# Tuning an antibody against an archaeal integrase core domain

The target is an integrase core domain protein from Archaea.

Target sequence: MRQDNLLCLKKRFKPLTTDSNHGLPIYPNLLKNTKITGLNQVWASDITYIQLQHEHIYLAVILDLFSRKCIGWELGRNMGSHLVMNALDKALESRWSESTRGIIHHSDQGIQYVSHDYVDCLKQHEILISMSRKGNPYDNAFAESFIKTLKVEKVYLNEYETFEDAYKNIWRFIEKVYNKKRLHSALDYRSPEQFEVEIALNTVA

Starting antibody Fv, with heavy (HC) and light (LC) chains each numbered sequentially: VH: QVQLQESGPGLVKPSETLSLTCSISGVSVSKNLWSWIRQSPGKGLEWIGYIFRSEETSYNPSLKSRLTISVDTSKNQFSLKITSVTAADTAVYYCASDIYGSEPPLVYWGQGTPVTVSS VL: EIVLTQSPATLSVSPGGRASLSCRASQSIEDFLSWYQQKPGQAPRLVIYGASDLATDISPRFSGSRSGTDFNLTISRMQSGDFAVYFCQQDYNSVYTFGQGTKLEIK

The two are predicted to dock like this:
């Protein structure tokens, strides 16, 4: 276990992961009047950094807010539109058998989420665009809570040397630990994957 | 479906450079972890190195000073060069890959190509 | 360097029997351990990853386990296609290593 160096580390540079001063069109917050009663109603997205020994890398995540499942994610060396586009593509692949019409995609006002490519992809799939108000972190609390859990449990205890090393550890956490095994009181002490399987079984007539 | 195929000369003279290419179909070379592995006659498997997403290499420390793994994105290939070869480099050489966005272990393998180092 | 030591070097098992192959790591590698099957003239084939997860299209007669730095591959109800050489492999860090192999042969 790689745990011996976290307590004494000097403050490290923290890259800015949200640039909301870009001048591009923004979208209103649609969540204030939205009750989440099923899968594929609201997806929440966020971006964070991961500290390696000699560089930062970036993680984009997308969660289904009903099941808490991370349905798409991507890790990359650059915080460009490719990062969030790849995460979105994986979320779409994860839900390939279901309609995407009317899903609310919620994010902050970061430049990646307002990019022409990202917005066009959402609109092509008839996904509605929702954004947190500028400077209001509480509007995206579930995505932030997921990121905090990942960082506390896998990232802060290990200072990964390489991108590949970070990738396989984050993959294991998201796919084998969090989605499959992490119990949530809000899901009646079921994991996100267990909860979604049980919904599917209960909705088959 | 991801498919891998090794190619290159089957005979290399001592002190020269061994050069192999792995042709990839079904996925972009920019997306996966791509490894070279070799197997000497009657012996086990030896990992040579990888290139991850066309950006990051890692090499077997015992071979590192003689190795280069590189990518040609226009041909969707990755390659291996080993300089100053000796008879100890005689082996069957495999390329192998993970699954992008899914399982980390080496799932896809080429058929292997034999290389003999002989004068 | 992380060394993987496999034992035994050769294991003879009757068809229908049960085989247990050992792989010991020289340091902790958590669950970053895979098992590969190799038949003569063929490339290796993944059978187990993550110490205990069954690879796609592999019979559930194969199972893997871990106790600390000791890893085992177990094959129940041995069939003719299971007689091969088996290698363990670690990817705990960026420098991968294989064990030296165990030959599983018909008794």
């Amino acid at each position: 276990m790689r745990q011996d160096n976290l307590l004494c580390l000097k403050k490290r540079f923290k890259p800015l992961t949200t640039d909301s001063n870009h001048g591009l069109p923004i979208y209103p917050n649609l969540l204030k009047n939205t009750k989440i009663t099923g899968l594929n109603q609201v997806w929440a997205s966020d971006i964070t950094y991961i500290q390696l020994q000699h560089e930062h890398i970036y993680l984009a995540v997308i969660l289904d807010l009903f099941s808490r499942k991370c349905i798409g994610w991507e890790l990359g060396r650059n915080m460009g539109s490719h990062l969030v586009m790849n995460a979105l593509d994986k979320a779409l692949e994860s839900r390939w058998s279901e309609s995407t019409r009317g899903i609310i995609h919620h994010s902050d006002q970061g430049i990646q989420y307002v990019s022409h490519d990202y917005v066009d992809c959402l609109k092509q799939h008839e996904i509605l665009i929702s954004m947190s108000r500028k400077g209001n972190p509480y509007d995206n609390a579930f995505a932030e809570s997921f990121i905090k859990t990942l960082k506390v449990e896998k990232v802060y205890l290990n200072e990964y040397e390489t991108f590949e090393d970070a990738y396989k550890n984050i993959w294991r956490f998201i796919e084998k630990v969090y989605n499959k095994k992490r119990l949530h009181s809000a899901l009646d002490y079921r994991s996100p994957e267990q909860f979604e399987v049980e919904i599917a079984l209960n909705t088959v007539a | 479906q991801v498919q891998l195929q090794e190619s290159g000369p089957g005979l290399v003279k001592p002190s020269e450079t061994l050069s192999l290419t792995c042709s990839i179909s079904g996925v972009s070379v920019s997306k996966n972890l791509w490894s070279w592995i070799r197997q000497s006659p009657g012996k086990g498997l030896e990992w040579i190195g990888y290139i991850f997403r066309s950006e990051e290499t890692s090499y077997n420390p015992s071979l590192k000073s003689r190795l280069t793994i590189s990518v040609d994105t226009s041909k969707n290939q990755f390659s291996l060069k080993i300089t100053s070869v000796t008879a100890a480099d005689t082996a069957v050489y495999y390329c192998a890959s993970d699954i992008y966005g899914s399982e980390p272990p080496l799932v896809y393998w080429g058929q292997g190509t034999p290389v003999t180092v002989s004068s | 360097e992380i060394v993987l030591t496999q034992s035994p070097a050769t294991l003879s098992v009757s068809p229908g029997g049960r085989a247990s192959l050992s792989c010991r790591a020289s340091q902790s590698i958590e669950d970053f351990l895979s098992w590969y099957q190799q038949k003569p003239g063929q490339a290796p084939r993944l059978v187990i990853y993550g110490a205990s997860d069954l690879a796609t299209d592999i019979s559930p007669r194969f199972s893997g386990s871990r106790s600390g730095t000791d890893f085992n591959l177990t094959i129940s109800r041995m069939q003719s296609g299971d007689f091969a050489v088996y290698f363990c492999q670690q990817d705990y860090n960026s420098v991968y290593t294989f064990g030296q192999g165990t030959k599983l042969e018909i008794k």

All structures and binding effects here are computed, and none has been measured.

## Around the target's Glu164 and Lys168

The first trial pairs LC Tyr92His with LC Asn93Ser. Tyr92 grazes the target's Asp165 and Lys168, while Asn93 makes a backbone hydrogen bond to that lysine. Predicted affinity falls sharply. The variant has no reliable modelled placement, so the cause is unclear.

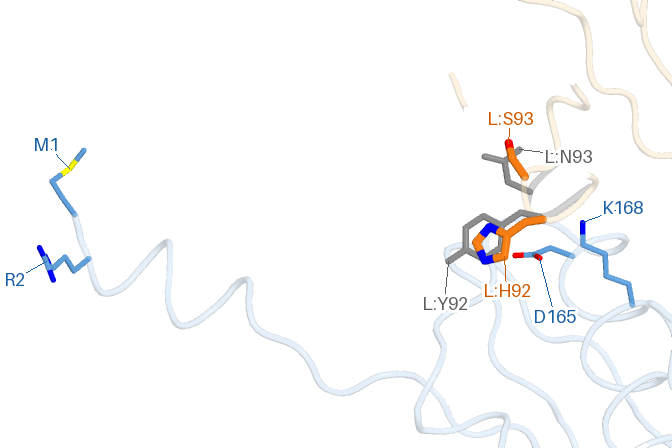
LC Tyr92His and Asn93Ser near target Asp165 and Lys168, with old side chains gray, new ones orange and target residues blue. Dashes in these pictures mark polar contacts in a single prediction; a bond that most other predictions lack is treated as absent in the text.

Next come HC Leu33Gly and LC Tyr96Asn. Both original residues meet target Glu164, the leucine by packing and the tyrosine by a hydrogen bond. The result is a large predicted loss, with no dependable binding position. The smaller residues probably leave the glutamate poorly enclosed.

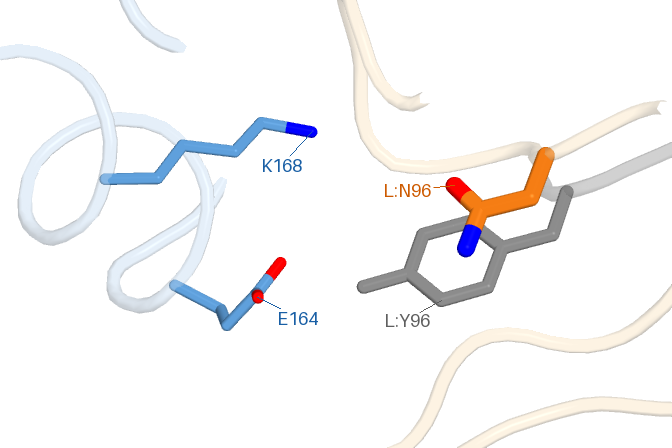
LC Tyr96Asn beside target Glu164 and Lys168.

HC Tyr50Phe and LC Ser94Asn alter residues that hydrogen-bond to target Glu164 and Thr162, respectively. This pair ranks far lower, and its docking is uncertain. Phenylalanine lacks the hydroxyl that serves the glutamate, a plausible cost, though the asparagine could also contribute.

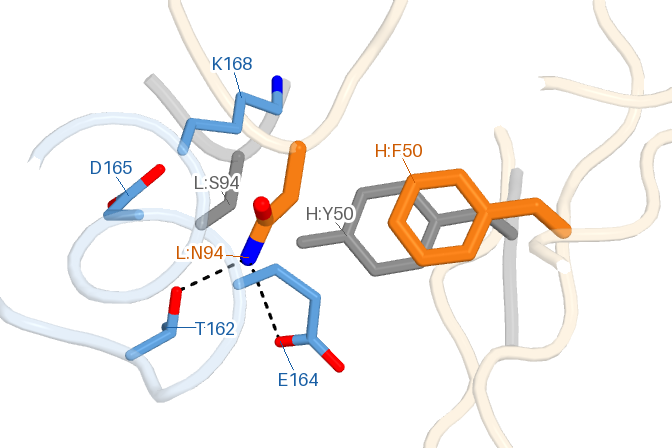
LC Ser94Asn and HC Tyr50Phe near target Thr162, Glu164, Asp165 and Lys168.

## The heavy-chain loops

HC Tyr50Leu is tried with HC Tyr100Asp. Tyr50 bonds to target Glu164, while Tyr100 hydrogen-bonds to target Glu74 and rests against Lys90. Predicted affinity drops steeply, and no trustworthy arrangement emerges. Leucine cannot supply Tyr50's hydrogen bond, and aspartate may be repelled by Glu74.

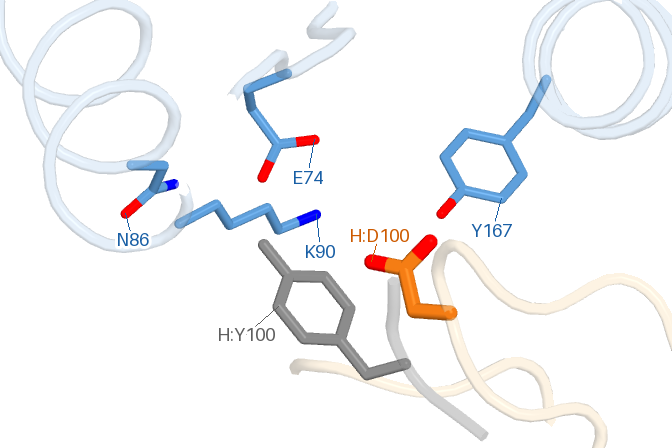
HC Tyr100Asp, laid onto the earlier design's pose, with target Glu74, Asn86, Lys90 and Tyr167.

The next swaps are HC Phe52Tyr and HC Ser102Ile. Phe52 nestles against the target's Phe163, Glu164 and Tyr167, and Ser102 has a backbone hydrogen bond to its Trp171. The design ranks much worse and cannot be placed with confidence. Either the added hydroxyl or the branched isoleucine might crowd the interface.

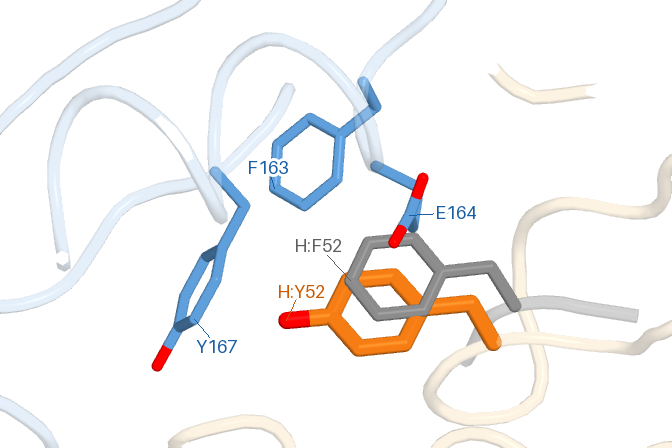
HC Phe52Tyr among target Phe163, Glu164 and Tyr167.

HC Pro104Glu and HC Pro105Leu replace adjacent prolines in CDR-H3. Pro104 leans on target Trp171, while Pro105 has no lasting contact. Predicted affinity rises, making this the running best.

Neither new residue holds the target steadily, but HC Glu103 now reaches target Arg172 and forms a salt bridge with Lys176, and HC Arg53 meets target Phe163. The HC Gly101 bond to target Tyr167 and the LC Asp31 salt bridge to target Arg172 are lost. Proline restricts the backbone, so removing the pair may let the loop settle differently.

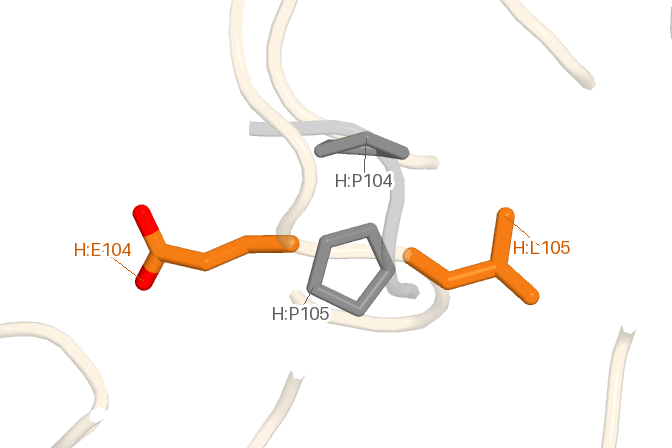
HC Pro104Glu and Pro105Leu, with the old binder laid onto the new pose and no target residue near enough to draw.

## Along the target's Lys168 and Arg172

HC Lys31Arg is now combined with LC Tyr92His. Lys31 has no steady partner, and Tyr92 brushes target Asp165 and Lys168. The ranking is essentially unchanged, so neither swap is kept. Arg31 finds no partner either and His92 only skims Lys168, which fits two peripheral positions.

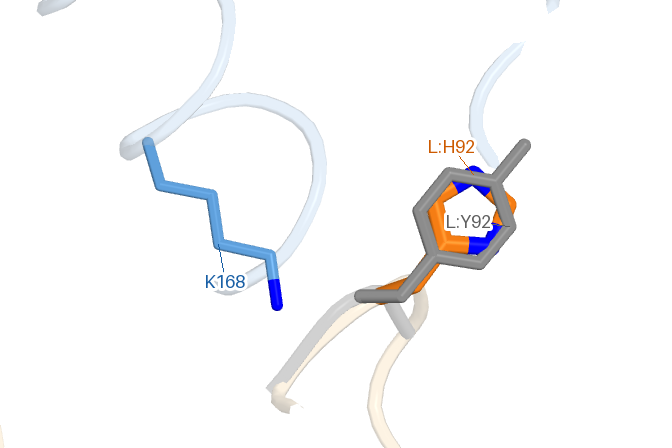
LC Tyr92His next to target Lys168.

Another trial joins HC Lys31Arg, at that unengaged position, to LC Asn93Ser, where the backbone bonds to target Lys168. It brings a predicted loss. Ser93 keeps the bond and Arg31 gains one to target Asn86, but LC Asp91 loses its salt bridge to target Lys168 and HC Glu55 its backbone bond to target Arg77. Serine appears in both losing trials at LC 93, making it a suspect, although it is never tested alone.

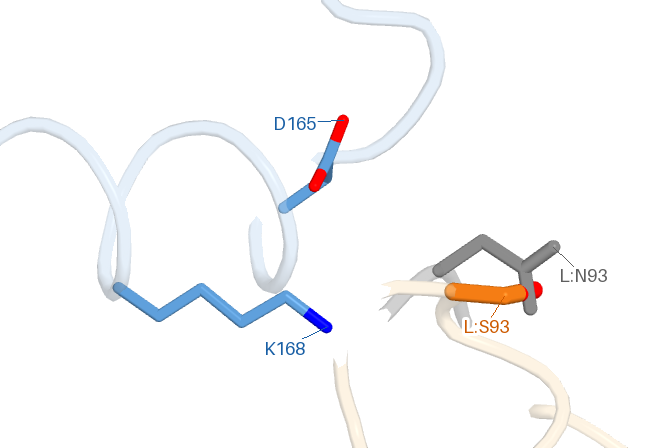
LC Asn93Ser with target Asp165 and Lys168.

LC Asp31Ser and LC Gly50Ala both sit by target Arg172, which Asp31 bonds through a backbone contact and Gly50 just reaches. The variant ranks lower. Both replacements touch the arginine only lightly, Ala50 also grazes target Lys176, and HC Glu103 stops packing against target Arg172. Removing an acid beside this basic patch may be the cost.

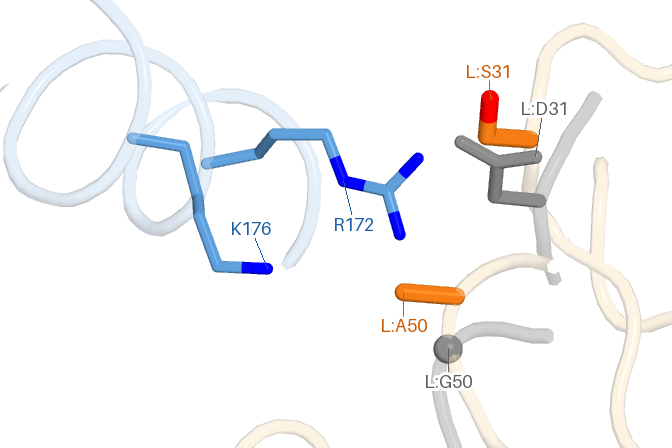
LC Asp31Ser and Gly50Ala facing target Arg172 and Lys176.

HC Tyr50Trp and LC Phe32Tyr enlarge the rings lying against target Glu164 and against target Lys168 and Arg172, respectively. The predicted loss is large. Tyr32 adds a hydrogen bond to target Asn169, but Trp50 touches Glu164 without bonding to it. Every replacement at HC 50 removes the hydroxyl and accompanies a steep decline, suggesting that bulk cannot stand in for this bond.

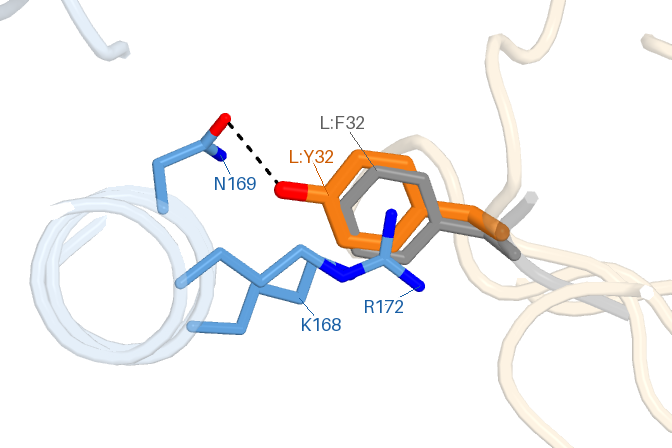
LC Phe32Tyr by target Lys168, Asn169 and Arg172.

## CDR-H3 and its surroundings

HC Lys31Arg returns alongside HC Glu103Gly. Lys31 lacks a stable contact, whereas Glu103 lies against target Trp171 and forms salt bridges with Arg172 and Lys176. This design ranks higher and becomes the running best.

Arg31 remains unengaged, and Gly103 merely brushes Trp171. HC Glu55 trades its backbone bond to target Arg77 for a salt bridge, while LC Asp31 loses its backbone bond to target Arg172. These contacts do not readily explain the gain. Perhaps glycine relieves strain in the loop.

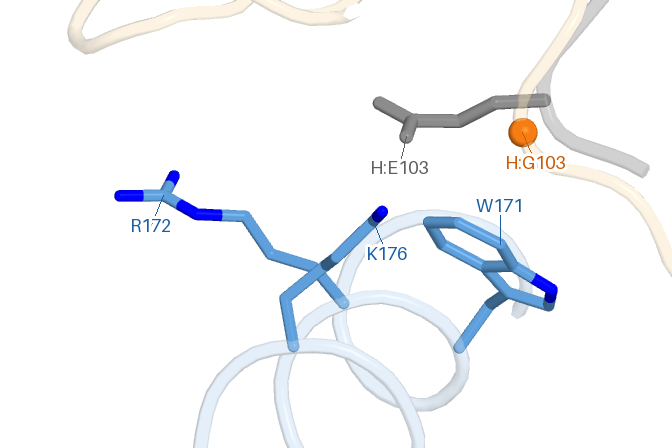
HC Glu103Gly near target Trp171, Arg172 and Lys176.

HC Tyr100Phe and LC Tyr96Asn replace tyrosines that hydrogen-bond to target Glu74 and Glu164, respectively. Predicted affinity falls a long way. Phe100 rests on target Lys90, Asn96 makes no steady contact, and LC Ser94 also loses its bond to target Glu164. Asparagine is probably too short to reach the glutamate, consistent with the earlier trial at LC 96.

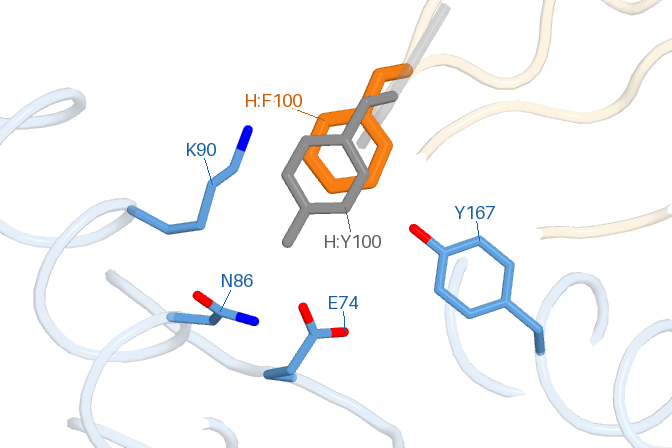
HC Tyr100Phe with target Glu74, Asn86, Lys90 and Tyr167.

HC Gly101Ile comes with LC Phe32Gly. Gly101 bonds through the backbone to target Trp171, and Phe32 covers target Lys168, Asn169 and Arg172. Predicted affinity holds about level, and the running best stays.

Ile101 preserves the backbone bond, while Gly32 loses touch. LC Asp53 and Asp91 give up salt bridges to target Lys176 and Lys168, but HC Arg31 gains one to target Glu74. HC Tyr100 exchanges its bond to that glutamate for packing against target Tyr167. The gains and losses may cancel.

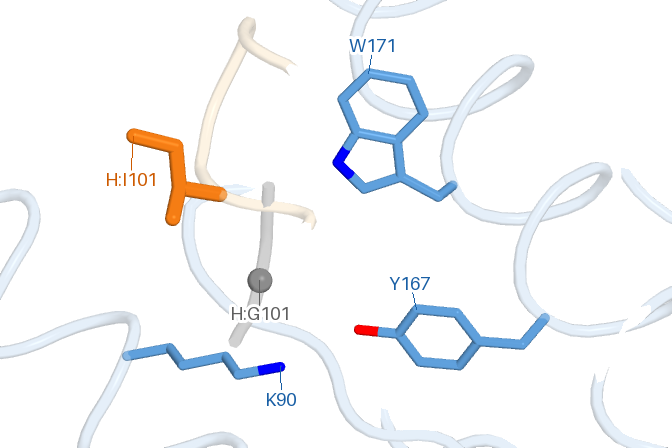
HC Gly101Ile near target Lys90, Tyr167 and Trp171.

The following trial makes HC Gly103Asp and LC Asp91Glu. Gly103 skims target Trp171, and Asp91 holds target Lys168 with a salt bridge and a backbone bond. The pair ranks worse. Both new acids form salt bridges with target Arg172, while Glu91 retains only the backbone bond to Lys168. Losing the lysine pairing may matter, and an acid at HC 103 again accompanies a lower rank than glycine.

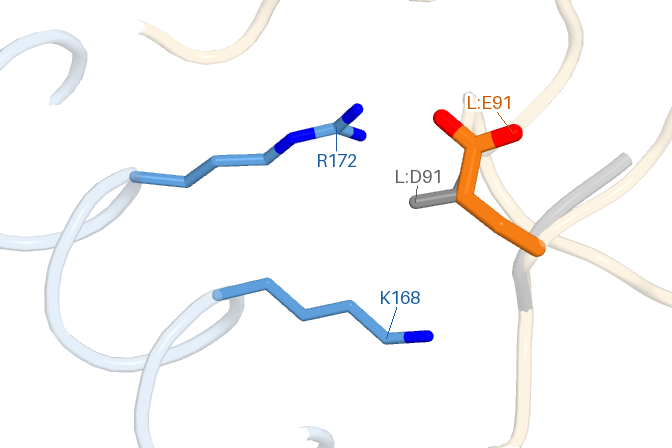
LC Asp91Glu with target Lys168 and Arg172.

## From the target's Arg77 to Trp171

HC Glu56Val is paired with LC Asp31Ser. Glu56 forms a salt bridge with target Arg77, lies against Thr162 and Phe163, and hydrogen-bonds to the backbone of Phe163 and Glu164. Asp31 pairs with target Arg172. A large predicted loss follows, leaving the binding position unresolved. Valine offers neither charge nor side-chain hydrogen bonds, so it probably removes an anchor, and the serine may add to the cost.

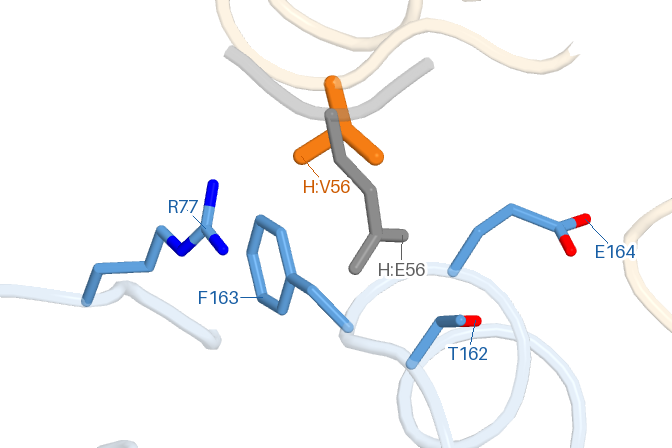
HC Glu56Val by target Arg77, Thr162, Phe163 and Glu164.

HC Gly101Ser and LC Tyr92His change the residue bonded through the backbone to target Trp171 and the one grazing target Asp165 and Lys168. The outcome is a predicted gain, and both swaps join the running best.

Ser101 keeps the backbone bond, and His92 stays in light contact with Lys168. HC Arg53 gains a hydrogen bond to target Tyr167, while HC Tyr100 leaves target Glu74 to lie against Tyr167 and Lys168. LC Phe32 and Asn93 lose their contacts with that lysine. Serine may favor this rearrangement, but the trial does not separate the swaps.

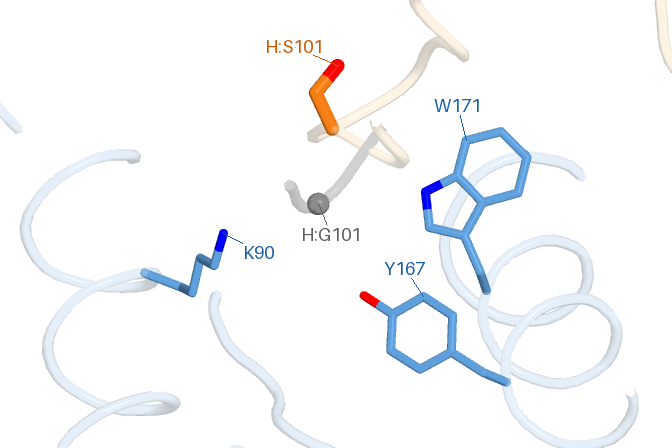
HC Gly101Ser near target Lys90, Tyr167 and Trp171.

## The resulting design

The best design overall carries HC Lys31Arg, Gly101Ser, Glu103Gly, Pro104Glu and Pro105Leu, plus LC Tyr92His. It ranks far higher than the start, with a confidently predicted interface.

Final sequences: VH: QVQLQESGPGLVKPSETLSLTCSISGVSVSRNLWSWIRQSPGKGLEWIGYIFRSEETSYNPSLKSRLTISVDTSKNQFSLKITSVTAADTAVYYCASDIYSSGELLVYWGQGTPVTVSS VL: EIVLTQSPATLSVSPGGRASLSCRASQSIEDFLSWYQQKPGQAPRLVIYGASDLATDISPRFSGSRSGTDFNLTISRMQSGDFAVYFCQQDHNSVYTFGQGTKLEIK

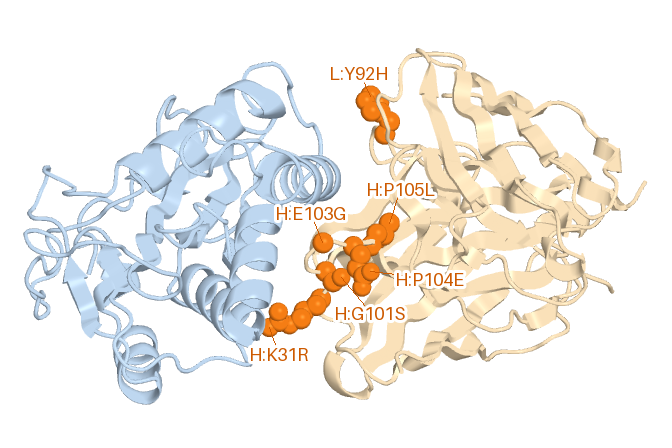
The final complex, with the target pale blue, the binder pale orange and side chains that differ from the start as orange spheres.

## What this target wants

The predictions favor hydroxyls around target Glu164, supplied by HC Tyr50, LC Tyr96 and LC Ser94, with HC Leu33 and Phe52 packing alongside. They also favor keeping acids opposite the target's basic residues: HC Glu55 and Glu56 at Arg77, LC Asp91 at Lys168, and LC Asp31 and Asp53 at Arg172 and Lys176. HC Arg53 supplies the positive charge for target Glu74, and the aromatic HC Tyr100 lies against target Tyr167, Lys168 and Trp171.

The predicted gains all involve CDR-H3, favoring small residues at HC 101 and 103 and replacement of the proline pair. Since swaps always come in pairs, individual credit remains uncertain. The patterns to avoid are stripping hydroxyls from around target Glu164, removing the acids at HC 56 and LC 31, and assuming that an extra salt bridge at HC 103 will raise predicted affinity.